# Reading a nanobody interface on a helix-turn-helix regulator, mutation by mutation

The most distinctive residue at this site was an arginine on one of the target's helices. In the starting design, nanobody side chains lay against it while the nanobody backbone hydrogen-bonded to it. The target was a helix-turn-helix transcriptional regulator from Bifidobacteriaceae, possibly just one domain of the protein. All structures and binding effects here were predicted by a model, and none should be taken as an experimental result.

Target sequence: MTTATISPKVAAQAESVSLQDIVTRNMKVAMTLRNVKQKDLANALGVDRSSISQKMTRRVAWSLEDIEKASDFFHVKPEALVAGHGFEPWTSGL

Starting nanobody: QLQLVESGGGLVQAGGSLRLSCTASGSTWWMGWFRQGPGKEREFVAYITIRHGSTDYADSVKGRFTISRDNAKNTLYLQMNSLKSEDTAVYYCAAIDYDSTNGDLVWGKGTRVTVSS

Computed backbone of the complex, before any changes:
């Protein structure tokens, strides 16, 4: 395969529906399904609430550590948080 | 901005059935049903992913409720069978606006379901 090397800089330069946007949307779905507030996610990730707000509004990127900690917190595989066409955390059998 | 309009709520006797609808004015990333009973927190009921059609349900409604979507009508449905008094609530449709830069979550105004014994 000769298509683009997935580097942090290349991913950050893709403006439309980026991997960061996908993670943000999946995070919002997970929080809504579990009735988790930004303060609870902040505690789980070891950051203050303002940091979560900045990630949710695309001012600061989600780190790989953020995704790992969030997946543990939500009891899902990390792949669920990066799934490009929607959050399917529990593999409902479909 | 994405608008969600629920309909189909009403009064029904226990053991009865009701079908809720939610029509979205635009493209959605994800859609789901939530409900809020008297004096309770809003709770998850069911959701469906747009691409895969994968579904999940709250344990309290499994086997009784079925979520589905008509892509041509951009409409989400919730078929509610074997209704119980504890299903009494305002039911809300929720979705993530596909076209929103921040992927904002949008809520409908809700439709009231009352299950009488």
């Amino acid at each position: 395969m000769t298509t683009a090397t997935i580097s942090p800089k290349v991913a950050a330069q893709a403006e439309s529906v980026s991997l960061q946007d996908i993670v943000t949307r999946n995070m919002k779905v997970a929080m809504t399904l579990r009735n988790v507030k930004q303060k609870d996610l902040a505690n789980a990730l070891g950051v203050d609430r303002s940091s979560i707000s900045q990630k949710m509004t695309r001012r600061v990127a989600w780190s790989l550590e953020d995704i790992e900690k969030a997946s543990d917190f939500f009891h899902v595989k990390p792949e669920a948080l990066v799934a490009g066409h929607g959050f399917e955390p529990w593999t409902s059998g479909l | 901005q994405l608008q969600l309009v629920e309909s189909g709520g009403g009064l029904v006797q226990a053991g009865g059935s009701l079908r809720l609808s939610c029509t979205a004015s635009g493209s959605t990333w994800w859609m789901g049903w939530f409900r809020q009973g008297p004096g309770k927190e809003r709770e998850f009921v069911a959701y469906i992913t747009i691409r895969h059609g994968s579904t999940d349900y709250a344990d309290s409604v499994k086997g009784r409720f079925t979520i589905s979507r008509d892509n041509a009508k951009n409409t989400l449905y919730l078929q509610m069978n074997s209704l119980k008094s504890e299903d009494t609530a305002v039911y809300y449709c929720a979705a993530i606006d596909y076209d929103s830069t921040n992927g904002d979550l949008v809520w409908g105004k809700g439709t009231r379901v009352t299950v009488s014994s």

That arginine, target R25, shared a helix with target K28, V29, T32 and L33. The nanobody covered this face with its first and third binding loops (CDR1 and CDR3) and several framework aromatics, while CDR2 faced the target loop around H85 and E88. Each step mutated the incumbent, meaning the best design so far, and was judged against it.

## Step 1: G103->E

G103->E, in CDR3, made the nanobody far less likely to bind, by the model. The glycine had only grazed target R25 and K28, and the glutamate variant could not be placed with confidence. An acid near these basic residues looks attractive, but the loop may have needed glycine's small size or backbone freedom. The starting design remained the incumbent.

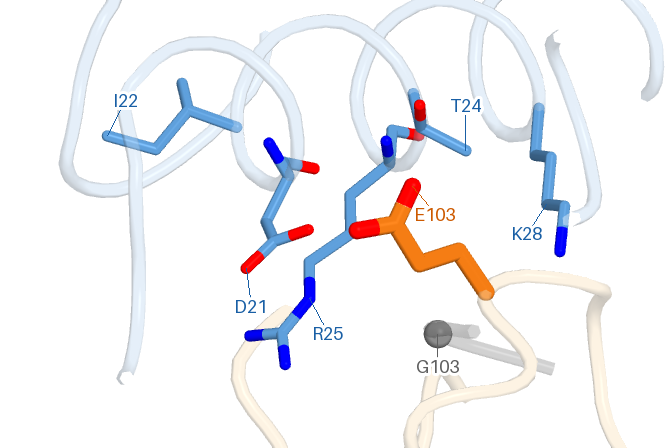
G103->E overlaid on the earlier pose, with the old residue in gray, the new side chain in orange, and target D21, I22, T24, R25 and K28 in blue. Only one of the repeated predictions is pictured each time, with dashes for its possible hydrogen bonds; the text follows the consensus of the predictions, so the two can differ.

## Step 2: I96->V

Predicted affinity was lower with I96->V, near the start of CDR3. Isoleucine had rested against target R25 and V29, whereas the valine variant had no reliable pose. Valine keeps the branching but is one carbon smaller, so it probably filled that space less well. I96 stayed.

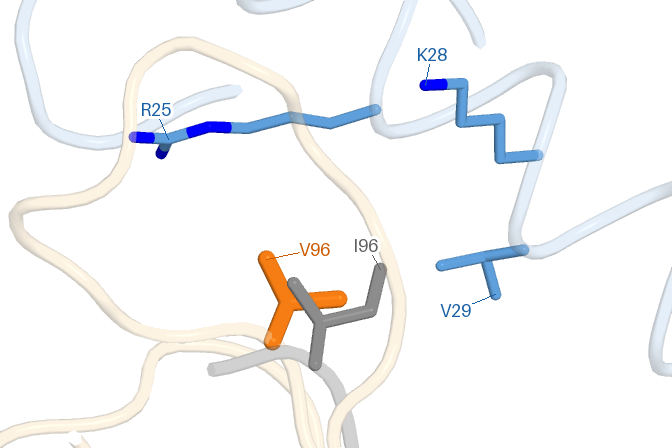
I96->V beside target R25, K28 and V29.

## Step 3: T49->S

T49->S, in CDR2, left predicted affinity about the same. Threonine had touched and hydrogen-bonded to target E88, while serine made no consistent contact. Binder S54 also left target E88, and binder D104 lost its salt bridge to target K28. The contacts did not explain why these losses cost so little. The incumbent was unchanged.

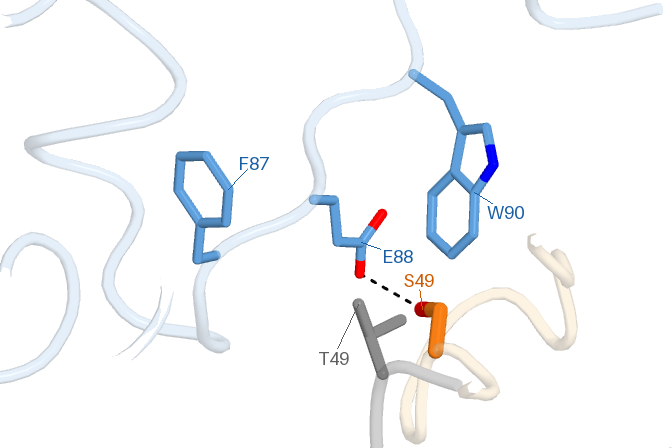
T49->S with target F87, E88 and W90.

## Step 4: T49->Y

With T49->Y, the nanobody was more likely to bind, by the model. The longer side chain hydrogen-bonded to target N26 in place of E88, and the pose shifted. Binder R42 gained a backbone hydrogen bond to target N35. Meanwhile, binder W29 left target G86, binder W30 left target L33, and binder Y47 lost its bond to the backbone of target F87.

Tyrosine's reach to the helix may have outweighed those losses, though the whole rearrangement could have contributed. This variant became the incumbent.

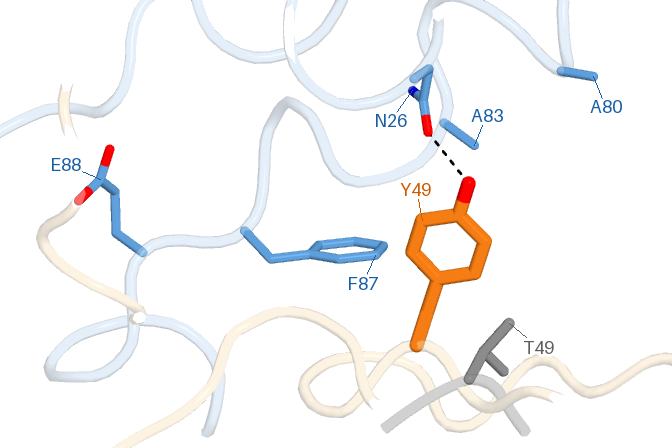
T49->Y among target N26, A80, A83, F87 and E88.

## Step 5: W30->S

The CDR1 mutation W30->S gave a much lower predicted affinity. Tryptophan had covered target V29, and with serine the model found no convincing arrangement. A small polar side chain presumably could not replace a broad ring over that hydrophobic spot, and W30 was kept.

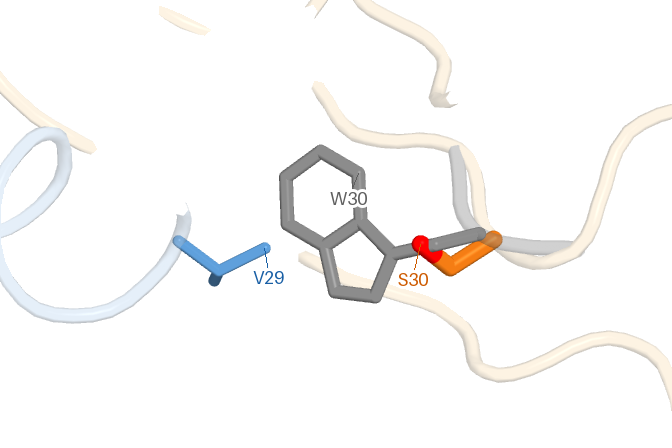
W30->S superimposed on the earlier pose, next to target V29.

## Step 6: D104->N

By the model, D104->N in CDR3 left the design far less likely to bind. Aspartate had formed a salt bridge with target K28, and the variant's placement was uncertain. Asparagine is similar in size but neutral, which suggested that the charge mattered. Still, the bridge had vanished harmlessly in step 3, so aspartate may also have supported the loop's shape. The incumbent held.

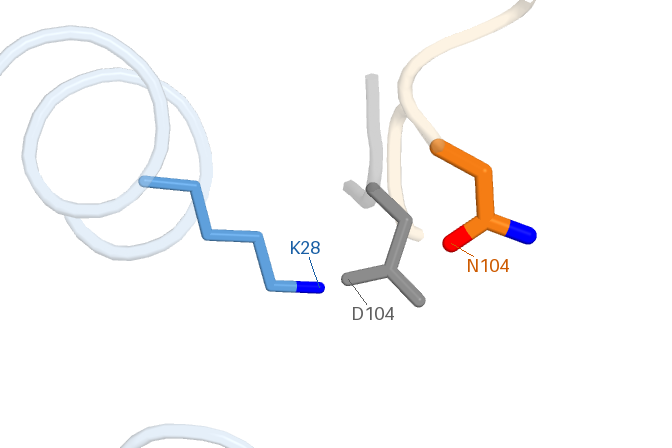
D104->N opposite target K28.

## Step 7: Y49->N

Y49->N lowered predicted affinity. The bond to target N26 gave way to hydrogen bonds with target E88 and the backbone of target H85. As the pose shifted, binder W29 and Y47 recovered their contacts with target G86 and F87, respectively, but binder D104 lost its salt bridge to target K28. Engaging the target loop seemed a poor exchange for these links to the helix. Tyrosine stayed.

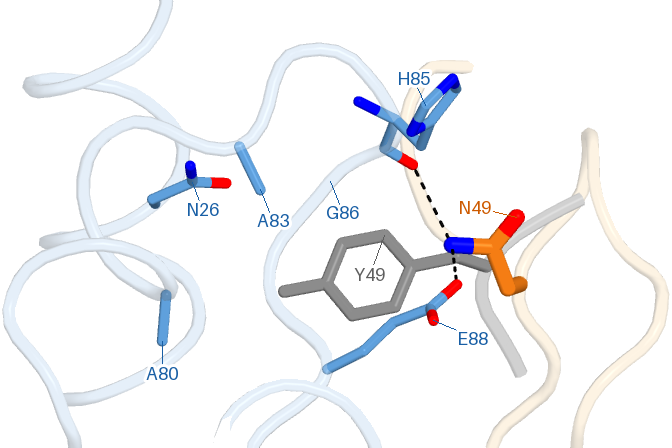
Y49->N with target N26, A80, A83, H85, G86 and E88.

## Step 8: T101->P

Predicted affinity was higher after T101->P, in the middle of CDR3. Threonine had leaned against target R58, whereas proline engaged it through a backbone hydrogen bond. Proline restricts the backbone and may have held its carbonyl in a good position for the arginine. The incumbent now carried T49->Y/T101->P.

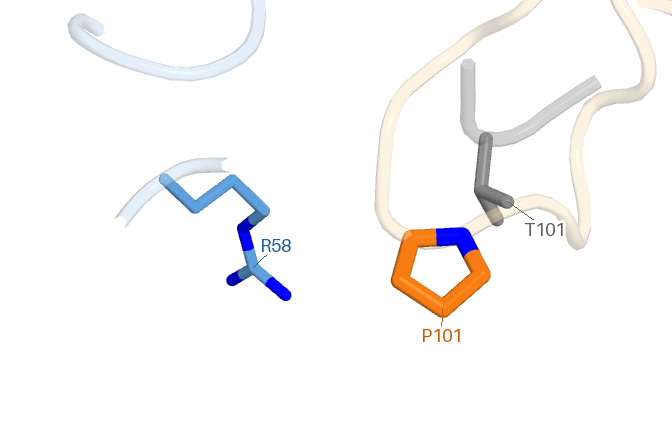
T101->P alongside target R58.

## Step 9: D56->Y

D56->Y, just after CDR2, made binding much less likely in the model. Aspartate had no regular partner on the target, while tyrosine lay against target E88 and P89. Binder P101 gained packing against target R58, but binder W29 lost touch with target I22. The added bulk may have disturbed the fit, although the contacts hardly accounted for so large a drop. D56 was retained.

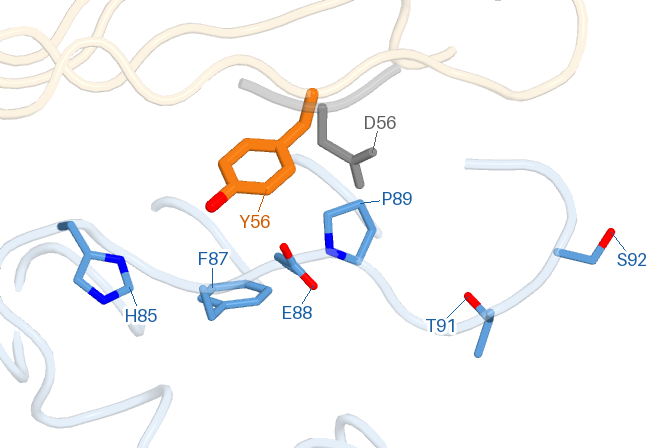
D56->Y near target H85, F87, E88, P89, T91 and S92.

## Step 10: D104->G

With D104->G, predicted affinity was far lower. Glycine removed the carboxylate that had paired with target K28, and no dependable pose emerged. Extra flexibility may have hurt, but since asparagine had also fared badly, loss of the negative charge was the simpler shared explanation. Aspartate stayed.

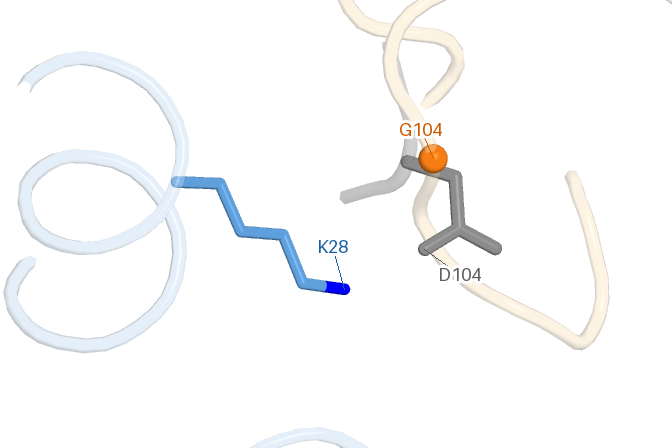
D104->G laid over the earlier pose, with target K28.

## Step 11: W30->V

The W30->V variant was far less likely to bind, by the model. Where tryptophan had sat against target V29, valine left the complex poorly defined. Taken with the serine result, this suggested that hydrophobicity alone was insufficient and that the ring's size or flat shape mattered. The incumbent stood.

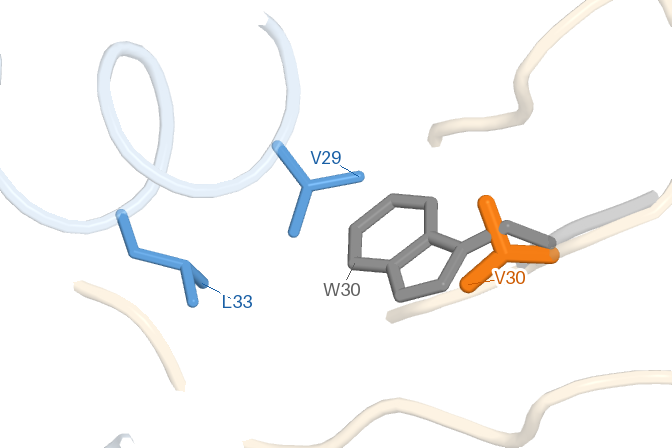
W30->V placed on the earlier pose, beside target V29 and L33.

## Step 12: S54->R

S54->R, in CDR2, came out lower in predicted affinity. Serine had only brushed target H85, while arginine formed a salt bridge with target E88, and binder P101 added packing against target R58. These gains did not explain the result. One possibility is that the bridge failed to repay the cost of ordering and desolvating a long, charged side chain. S54 was kept.

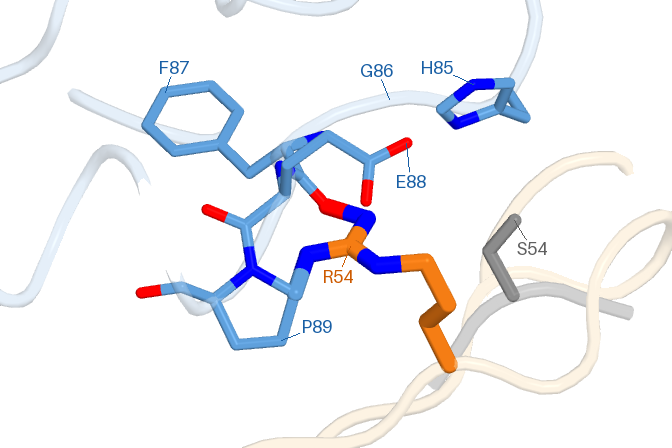
S54->R facing target H85, G86, F87, E88 and P89.

## Step 13: Y98->H

The model rated Y98->H, in CDR3, more likely to bind. Both residues made a backbone hydrogen bond to target R25, but histidine gave up tyrosine's contact with target V17. No new contact accounted for the gain, though a smaller polar ring may have suited the loop better. The incumbent became T49->Y/Y98->H/T101->P.

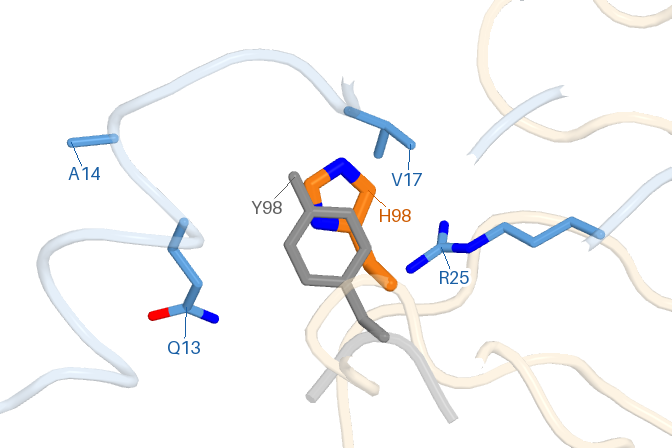
Y98->H with target Q13, A14, V17 and R25.

## Step 14: L105->H

Predicted affinity fell sharply with L105->H, near the end of CDR3. Leucine had nestled against target K28 and T32, one helical turn apart, and the histidine variant had no trustworthy pose. Lysine's hydrocarbon stem and threonine's methyl group offer a nonpolar surface that probably suited leucine better than a polar ring. L105 remained.

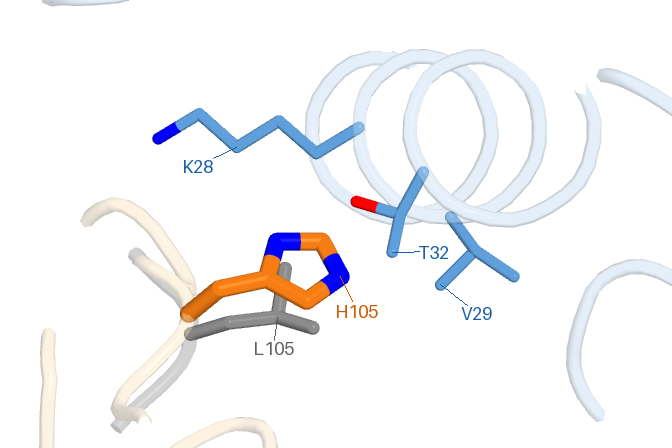
L105->H against target K28, V29 and T32.

## Step 15: D99->R

The CDR3 charge reversal D99->R made the nanobody less likely to bind, by the model. Either residue merely skimmed target R25. Elsewhere, binder W29 gained a hydrogen bond to the backbone of target G84, and binder Y49 settled against target N26 and A83, while binder N102 lost contact with target T57. That loss, or added positive charge near a basic patch, could have been responsible. The mutation was dropped.

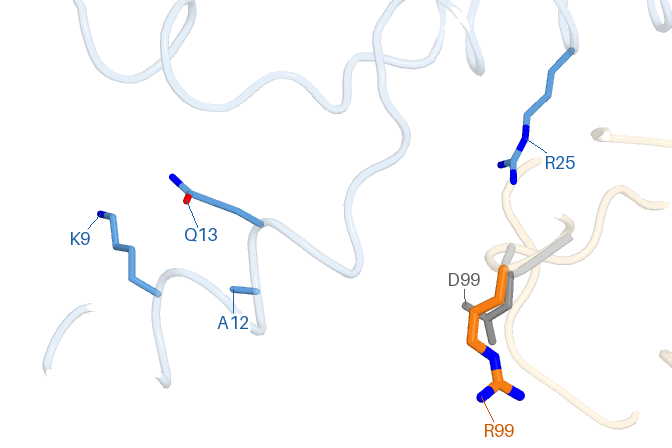
D99->R near target K9, A12, Q13 and R25.

## Step 16: L105->D

L105->D produced a far lower predicted affinity. Without leucine against target K28 and T32, the model could not settle on a pose. Aspartate might in principle pair with the lysine, but this result and the histidine result both pointed to a need for nonpolar packing. Leucine was kept.

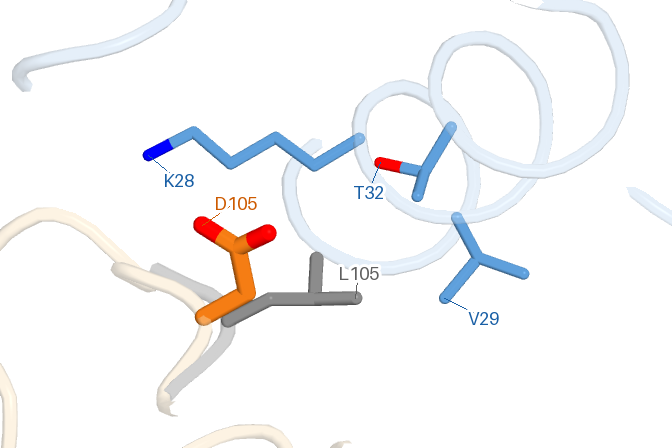
L105->D overlaid on the earlier pose, with target K28, V29 and T32.

## Step 17: H98->I

After H98->I, the design was much less likely to bind, by the model. Histidine had made a backbone hydrogen bond to target R25, and the isoleucine variant could not be positioned reliably. Unlike histidine and tyrosine, isoleucine branches right beside the backbone, which may have disfavored the loop shape behind that bond. H98 stayed.

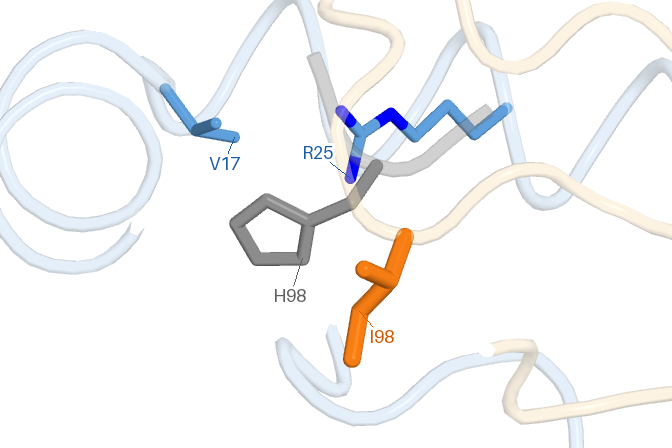
H98->I beside target V17 and R25.

## The T49->Y/Y98->H/T101->P design

The best design in the series was the incumbent from step 13, with a confidently modelled interface and a far higher predicted affinity than the start.

Final nanobody: QLQLVESGGGLVQAGGSLRLSCTASGSTWWMGWFRQGPGKEREFVAYIYIRHGSTDYADSVKGRFTISRDNAKNTLYLQMNSLKSEDTAVYYCAAIDHDSPNGDLVWGKGTRVTVSS

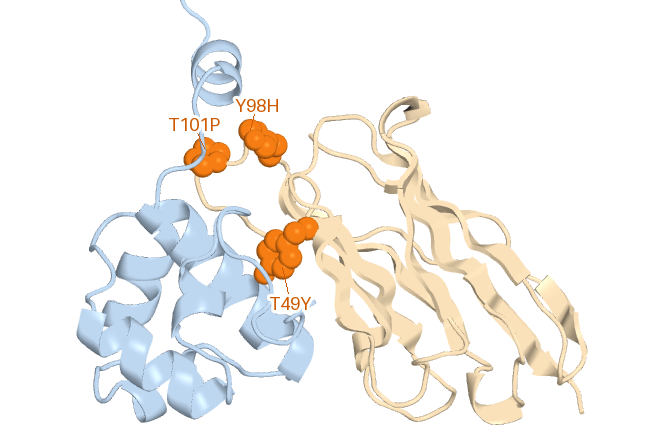
The whole final complex, with the target in pale blue, the binder in pale orange, and the T49->Y/Y98->H/T101->P side chains as orange spheres.

## What this target wants from a binder

The predictions favored broad hydrophobic cover along the target helix. Binder W29 lay on target I22 and R25, binder I96 on target R25, binder W30 on target V29, and binder L105 on target K28 and T32. The variants supported a large aromatic at binder position 30, isoleucine over valine at 96, and a nonpolar side chain at 105. Binder F34, F44, Y47 and W107 covered the patch formed by target T32 and L33, though they were never varied.

Around the target's basic residues, the model preferred an acid at binder position 104, facing target K28, and a CDR3 whose backbone could hydrogen-bond to target R25, K28 and R58. Histidine at 98, proline at 101 and glycine at 103 suited that loop. In CDR2, the preferred residue at 49 was tyrosine, long enough to reach target N26.

The predictions argued against shrinking binder W30 or I96, making binder L105 polar, neutralizing binder D104, or giving CDR3 an isoleucine at 98, an arginine at 99 or a glutamate at 103. They also gave no reason to chase target E88: new contacts to it from binder positions 49, 54 and 56 each came with lower predicted affinity.